# Designing a nanobody against transcription elongation factor GreAB

The target is transcription elongation factor GreAB from a Syntrophomonadaceae bacterium.

Target sequence: MGKTKLSFPVLEKLQTHLACIEEEKCQLMDRIFPHISQERADFENELENYVDQLSRFIKSAKKSETQVDSVPFVVIGSEVTVLDLKRKKPLTFKLVGPCDDSKSGCISCMSPVGRSLVLRKVDEAVSVEVPAGLFQYRVQAINM

Starting nanobody, numbered sequentially along the chain: EVQLVESGGGLVQAGGSLRLSCVASGISVNRYFLAWYRQPPGNERDWVATIEYDDIDYADSVKGRFTVSRDNAKNTLYLQMNSLEPEDTATYYCWDLFLDIWGQGTLVTVSS

Predicted starting complex, target first:
């Protein structure tokens, strides 16, 4: 239950984020995937899993008066540092949601790489194959 | 705020050449994985070429005829298309891998 301690501002951020997703889930799904399809079903399952894991984490977390801004897995809105395994080069991105403004230094949670990073923990690796190539990254750090 | 805008499409005869431009704003073309795709009329989008830092790859169907380059000062990705064939007729799109952002597209029509 008290497995992870989070600062009060980070915990409030996560609670607000979760509430926003739950309120807008159906509208978001219909906007992105207006028709029944396998892609819609896969995204819906991923979103439900994300909400469930985030909700469980928030319920188990304890408030801390010490500033703690790391979380145990990649969440939307977090800053993620990955190692590009092909180039041996670190990259840092802010993971953004489908409704967030895209900016330099961001990665979309809807992009092939961003989608693969959601809920990953430090030291986990992802492999993403698109027609353009194979992209392999390992999560090094997650900050809120 | 981040945008990709393609231009340079038009009507060209077979055997001709065109250069397409993709102007990026809000991101650097030097630091992101960008790609060219095309959508022939009535068909799905097909991958054309990718630039990842200094690595450039091409689909077999365009290899030797198309060349990708970039101008970092203008923050622009180029697709030089030579020896065009009617089968190259399509709307051409620029795509950013990390943001999953597409441009509006630019139409290329190759007539015989």

All structures and binding outcomes here come from computation, not experiment.

## Design 1: Y53R and F98S

The binder's Tyr53, in CDR2, rests against target Arg87. Its Phe98, in CDR3, contacts target Phe93, Ile107 and Val113, with backbone hydrogen bonds to Ser108 and Ser111. How should these replacements affect binding relative to the parent, the best design so far?

Result: Binding is likely impaired, and no reliable pose emerges. Arginine may repel target Arg87, while serine gives up a large hydrophobic surface.

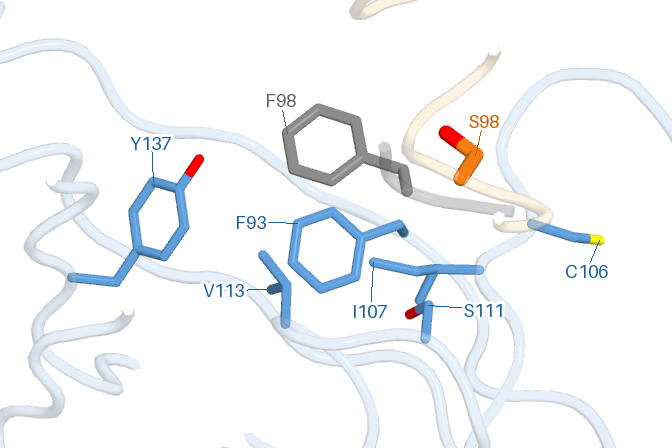
F98S near target Phe93, Ile107 and Val113, with the old side chain gray, the new one orange and target residues blue. Here and below, any dashes link polar atoms that lie close in one sampled model; the discussion ignores those that don't recur across predictions.

## Design 2: Y53A and I101Y

The binder's Tyr53 leans on target Arg87, and its CDR3 Ile101 only grazes target Ser102. Does this pair make a better binder?

Result: No, a worse one is predicted, with an uncertain placement. Alanine may be too short to cover the arginine, though the added bulk at 101 could also matter.

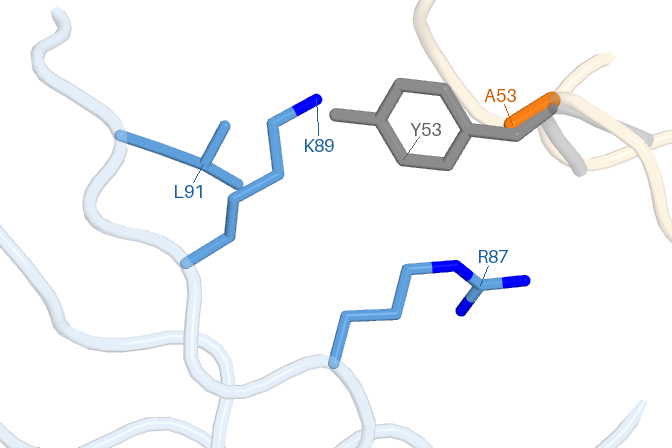
Y53A, laid onto the parent's pose, near target Arg87, Lys89 and Leu91.

## Design 3: T50G and F98M

The binder's CDR2 Thr50 touches target Ala132, and its Phe98 lies against target Phe93, Ile107 and Val113. Do these replacements weaken binding?

Result: Yes, predicted binding is weaker, and no convincing complex forms. Glycine removes a side chain, and flexible methionine may be a poor substitute for a flat ring.

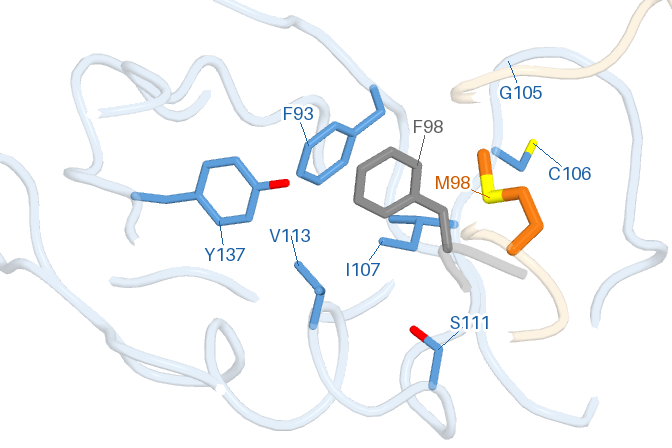
F98M among target Phe93, Ile107 and Val113.

## Design 4: Y53L and D100Y

The binder's Tyr53 meets target Arg87, and its CDR3 Asp100 meets target Ser111. What should we expect relative to the parent?

Result: Binding is likely poorer, and the pose is unresolved. Leucine cannot stack on arginine as a ring can, and tyrosine may be too large at 100.

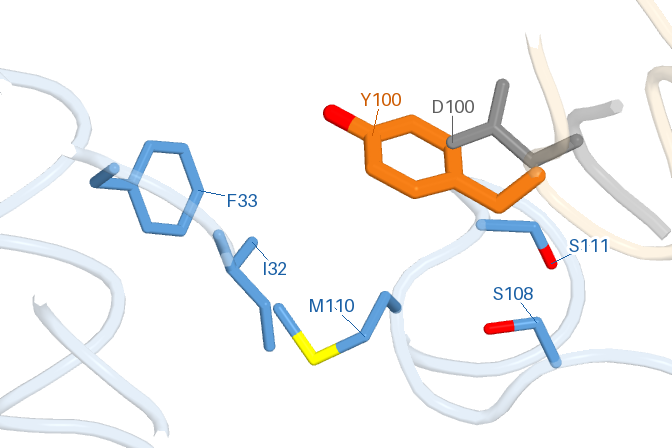
D100Y near target Ser108, Met110 and Ser111.

## Design 5: D100V and I101G

The binder's Asp100 sits against target Ser111, while its Ile101 brushes target Ser102. Does changing both improve binding?

Result: No, it is predicted to worsen, with no dependable pose. Valine loses a polar group, and glycine may loosen the loop.

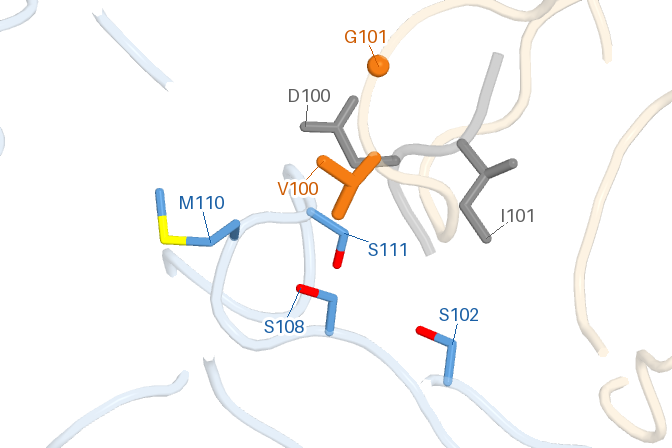
D100V and I101G near target Ser102, Met110 and Ser111.

## Design 6: E52Y and F98Y

The binder's CDR2 Glu52 touches target Phe135 and forms a salt bridge with Arg87, but lies near the target's like-charged Asp84. Binder Phe98 occupies the hydrophobic patch around target Phe93. Is this pair a weaker binder?

Result: No, predicted binding is about the same, so the parent stays. Tyr52 hydrogen-bonds to target Asp84, and Tyr98 keeps the ring's contacts while adding a hydrogen bond to target Tyr137. Losing the salt bridge, the Phe135 contact and binder Trp95's contact with target Pro112 may offset these gains.

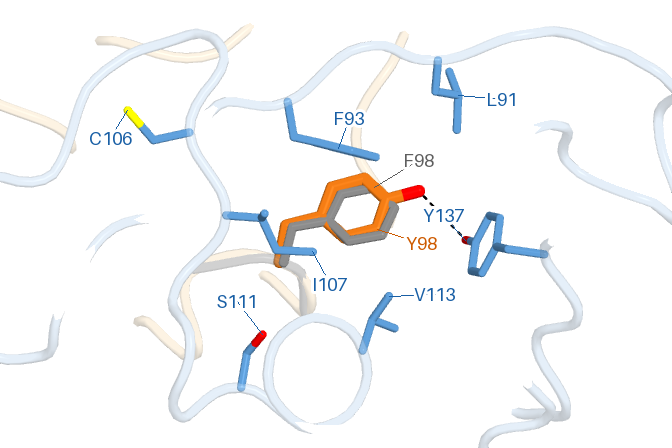
F98Y near target Phe93, Ile107 and Tyr137.

## Design 7: Y53I and F98L

The binder's Tyr53 covers target Arg87, and its Phe98 touches target Phe93, Ile107 and Val113. How should two aliphatic replacements compare with the parent?

Result: Binding is likely impaired, with no trustworthy pose. Hydrophobicity alone appears insufficient at one or both positions.

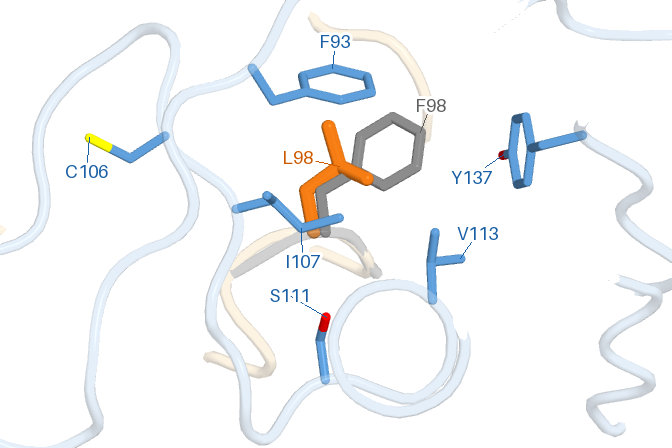
F98L beside target Phe93, Ile107 and Val113.

## Design 8: S28D and E52Y

The binder's CDR1 Ser28 makes no lasting target contact. Its Glu52 pairs with target Arg87, close to Asp84. Does this combination make a better binder?

Result: Yes, it is predicted to, and it becomes the parent. Tyr52 lies against target Arg87 and Phe135, while Asp28 remains out of contact. Binder Tyr53, Asp57 and Leu97 newly reach target Lys89, Ala132 and Val130, respectively, and Thr50 leaves Ala132. Relief of charge repulsion may help, but E52Y also appeared in Design 6 without a net gain, so it cannot take sole credit.

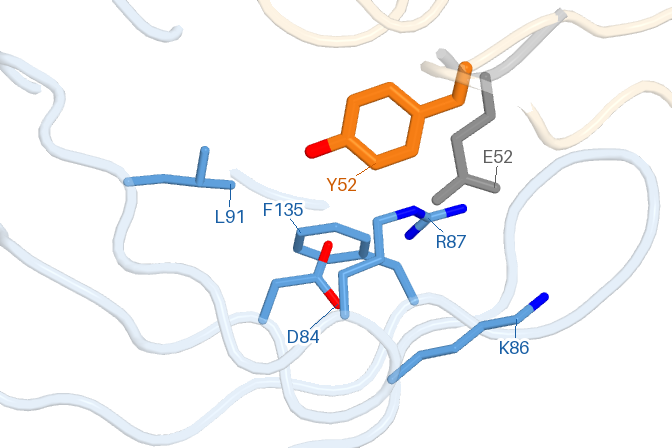
E52Y near target Asp84, Arg87 and Phe135.

## Design 9: F33V and D100N

In this parent, the binder's CDR1 Phe33 touches target Val130, and its Asp100 touches target Ser111. Do these replacements weaken binding?

Result: No, predicted binding is far stronger, and both are carried forward. Val33 meets target Phe135, and Asn100 stays against Ser111. Binder Thr50 gains a hydrogen bond to the backbone of target Ala132, although binder Tyr52, Asp57 and Leu97 each lose a contact. A smaller residue at 33 may seat the binder better, and a neutral amide may be easier to bury than aspartate.

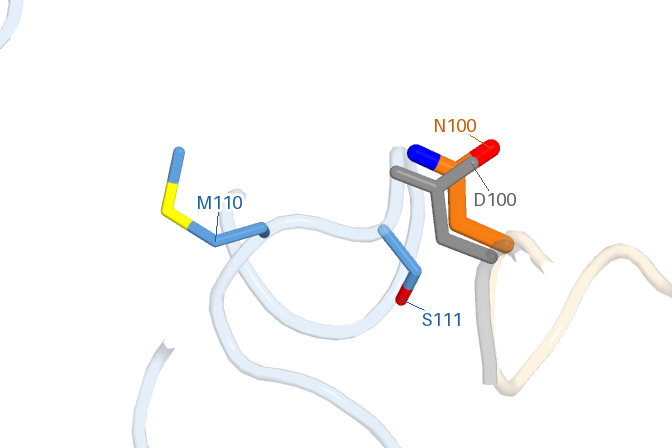
D100N beside target Met110 and Ser111.

## Design 10: Y52F and L99F

The binder's Tyr52 now hydrogen-bonds to target Asp84 and touches Arg87. Its CDR3 Leu99 contacts target Ser102, Cys106 and Ile107. What outcome is expected against the parent?

Result: Binding is likely much impaired. Phe52 picks up target Leu91 but cannot bond to Asp84, and Phe99 extends to target Val96 and Ser108. The added contacts do not explain the decline; the missing hydroxyl or crowding at 99 might.

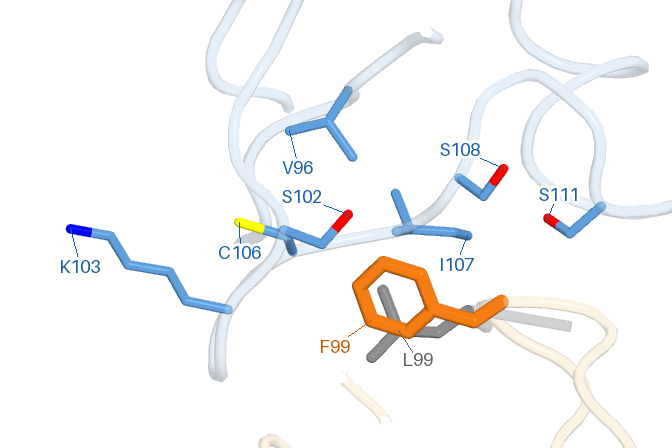
L99F near target Val96, Ser102, Cys106 and Ile107.

## Design 11: Y53P and L99D

The binder's Tyr53 rests on target Arg87, and its Leu99 on target Ser102, Cys106 and Ile107. Does this pair bind better?

Result: No, it is predicted to bind far worse and finds no clear pose. Proline may distort CDR2, while aspartate brings charge to a largely nonpolar spot.

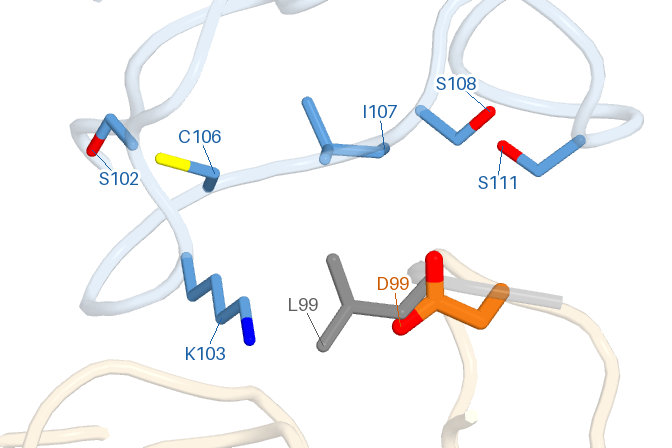
L99D near target Ser102, Cys106 and Ile107.

## Design 12: Y32E and F98Y

The binder's CDR1 Tyr32 hydrogen-bonds to the backbone of target Gly105. Its Phe98 contacts target Phe93 and Ile107. Do these replacements give a weaker binder?

Result: No, a stronger one is predicted, and it becomes the parent. Glu32 has no persistent contact, while Tyr98 adds a hydrogen bond to target Tyr137. Binder Tyr52 regains target Phe135, and binder Asp55 loses its salt bridge with target Arg87. The new hydroxyl may contribute, but its effect is not isolated.

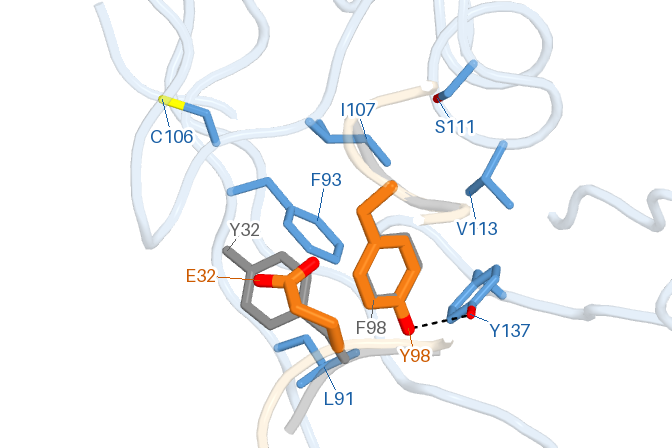
F98Y and Y32E, with target Phe93, Ile107 and Tyr137.

## Design 13: Y98I and N100H

The binder's Tyr98 touches target Phe93 and Ile107 and bonds to Tyr137. Its Asn100 now hydrogen-bonds to the backbone of target Met110. How should the pair fare against the parent?

Result: Binding is likely much poorer, with no credible pose. Isoleucine lacks both ring and hydroxyl, and histidine may not fit where asparagine does.

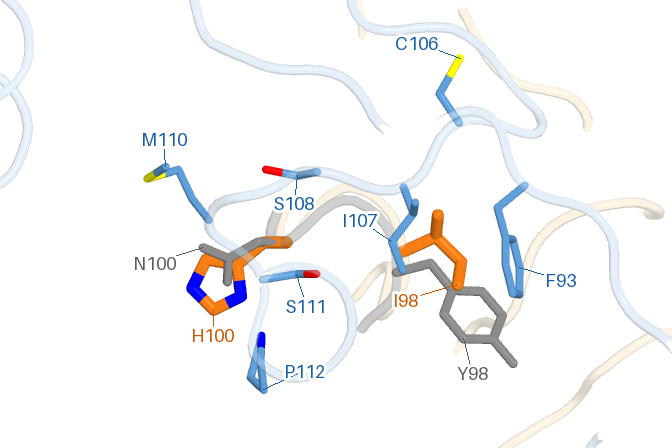
Y98I and N100H near target Phe93, Ile107 and Met110.

## Design 14: Y53D and Y98F

The binder's Tyr53 contacts target Arg87, and its Tyr98 hydroxyl bonds to target Tyr137. Do these replacements improve binding?

Result: No, predicted binding is about the same, and the parent stays. Asp53 forms salt bridges with target Arg87 and Lys89. Phe98 loses the Tyr137 bond, which binder Tyr52 takes up, and binder Leu97 leaves target Pro112 and Val113. Gains and losses may cancel.

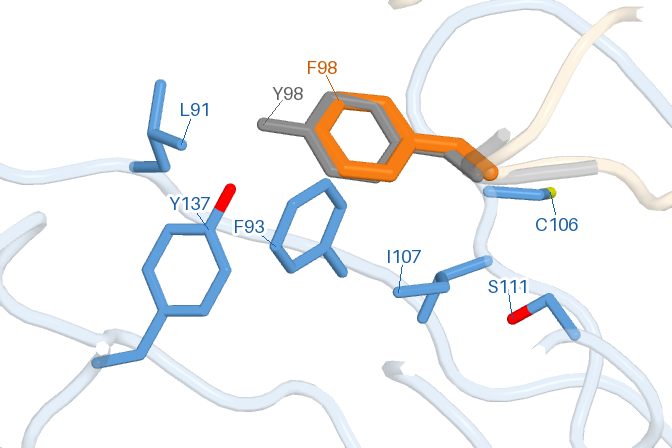
Y98F near target Phe93, Ile107 and Tyr137.

## Design 15: L34M and Y53E

The binder's CDR1 Leu34 has no regular target contact, and its Tyr53 lies against target Arg87. Does this pair weaken binding?

Result: No, predicted binding is essentially unchanged, and the parent is kept. Met34 stays out of contact, while Glu53 forms a salt bridge with target Lys89. An acid seems able to replace the ring beside these basic residues.

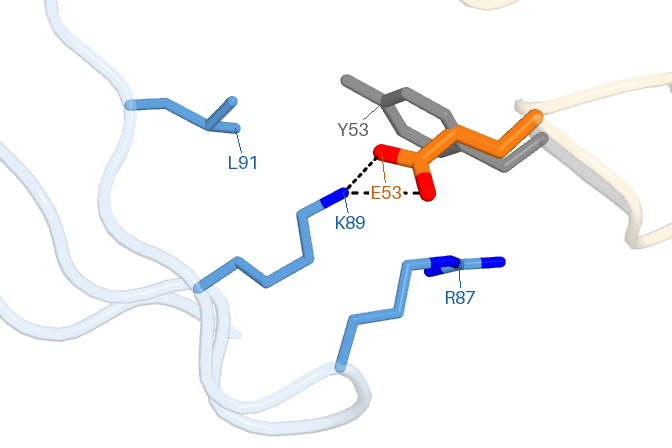
Y53E near target Arg87, Lys89 and Leu91.

## What this target wants

Design 12 is the overall best, carrying S28D, Y32E, F33V, E52Y, F98Y and D100N. It has a confidently modelled interface and is predicted to bind far better than the starting nanobody.

Final sequence: EVQLVESGGGLVQAGGSLRLSCVASGIDVNREVLAWYRQPPGNERDWVATIYYDDIDYADSVKGRFTVSRDNAKNTLYLQMNSLEPEDTATYYCWDLYLNIWGQGTLVTVSS

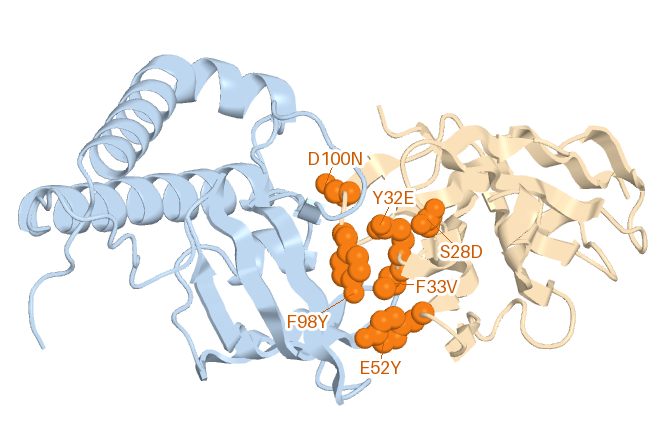
The final complex, with the target pale blue, the binder pale orange and side chains that differ from the start as orange spheres.

Since replacements came in pairs, preferences at single positions are inferences. In CDR3, the predictions favor tyrosine or phenylalanine at 98, set against target Phe93 and Ile107 with backbone bonds to Ser108 and Ser111. Around it, they favor leucine at 99 and a small neutral amide at 100, beside target Met110. Binder Trp95 and Leu97 cover target Pro112.

In CDR2, they favor tyrosine at 52, reaching target Asp84 and Arg87, and tyrosine or an acid at 53, near target Arg87 and Lys89. Binder Thr50 bonds to the backbone of target Ala132, and the compact Val33 of CDR1 meets target Phe135.

The predictions argue against nonaromatic residues at 98, phenylalanine or aspartate at 99, and bulky or branched residues at 100. At 53, every design with arginine, proline or an aliphatic side chain is predicted to bind worse.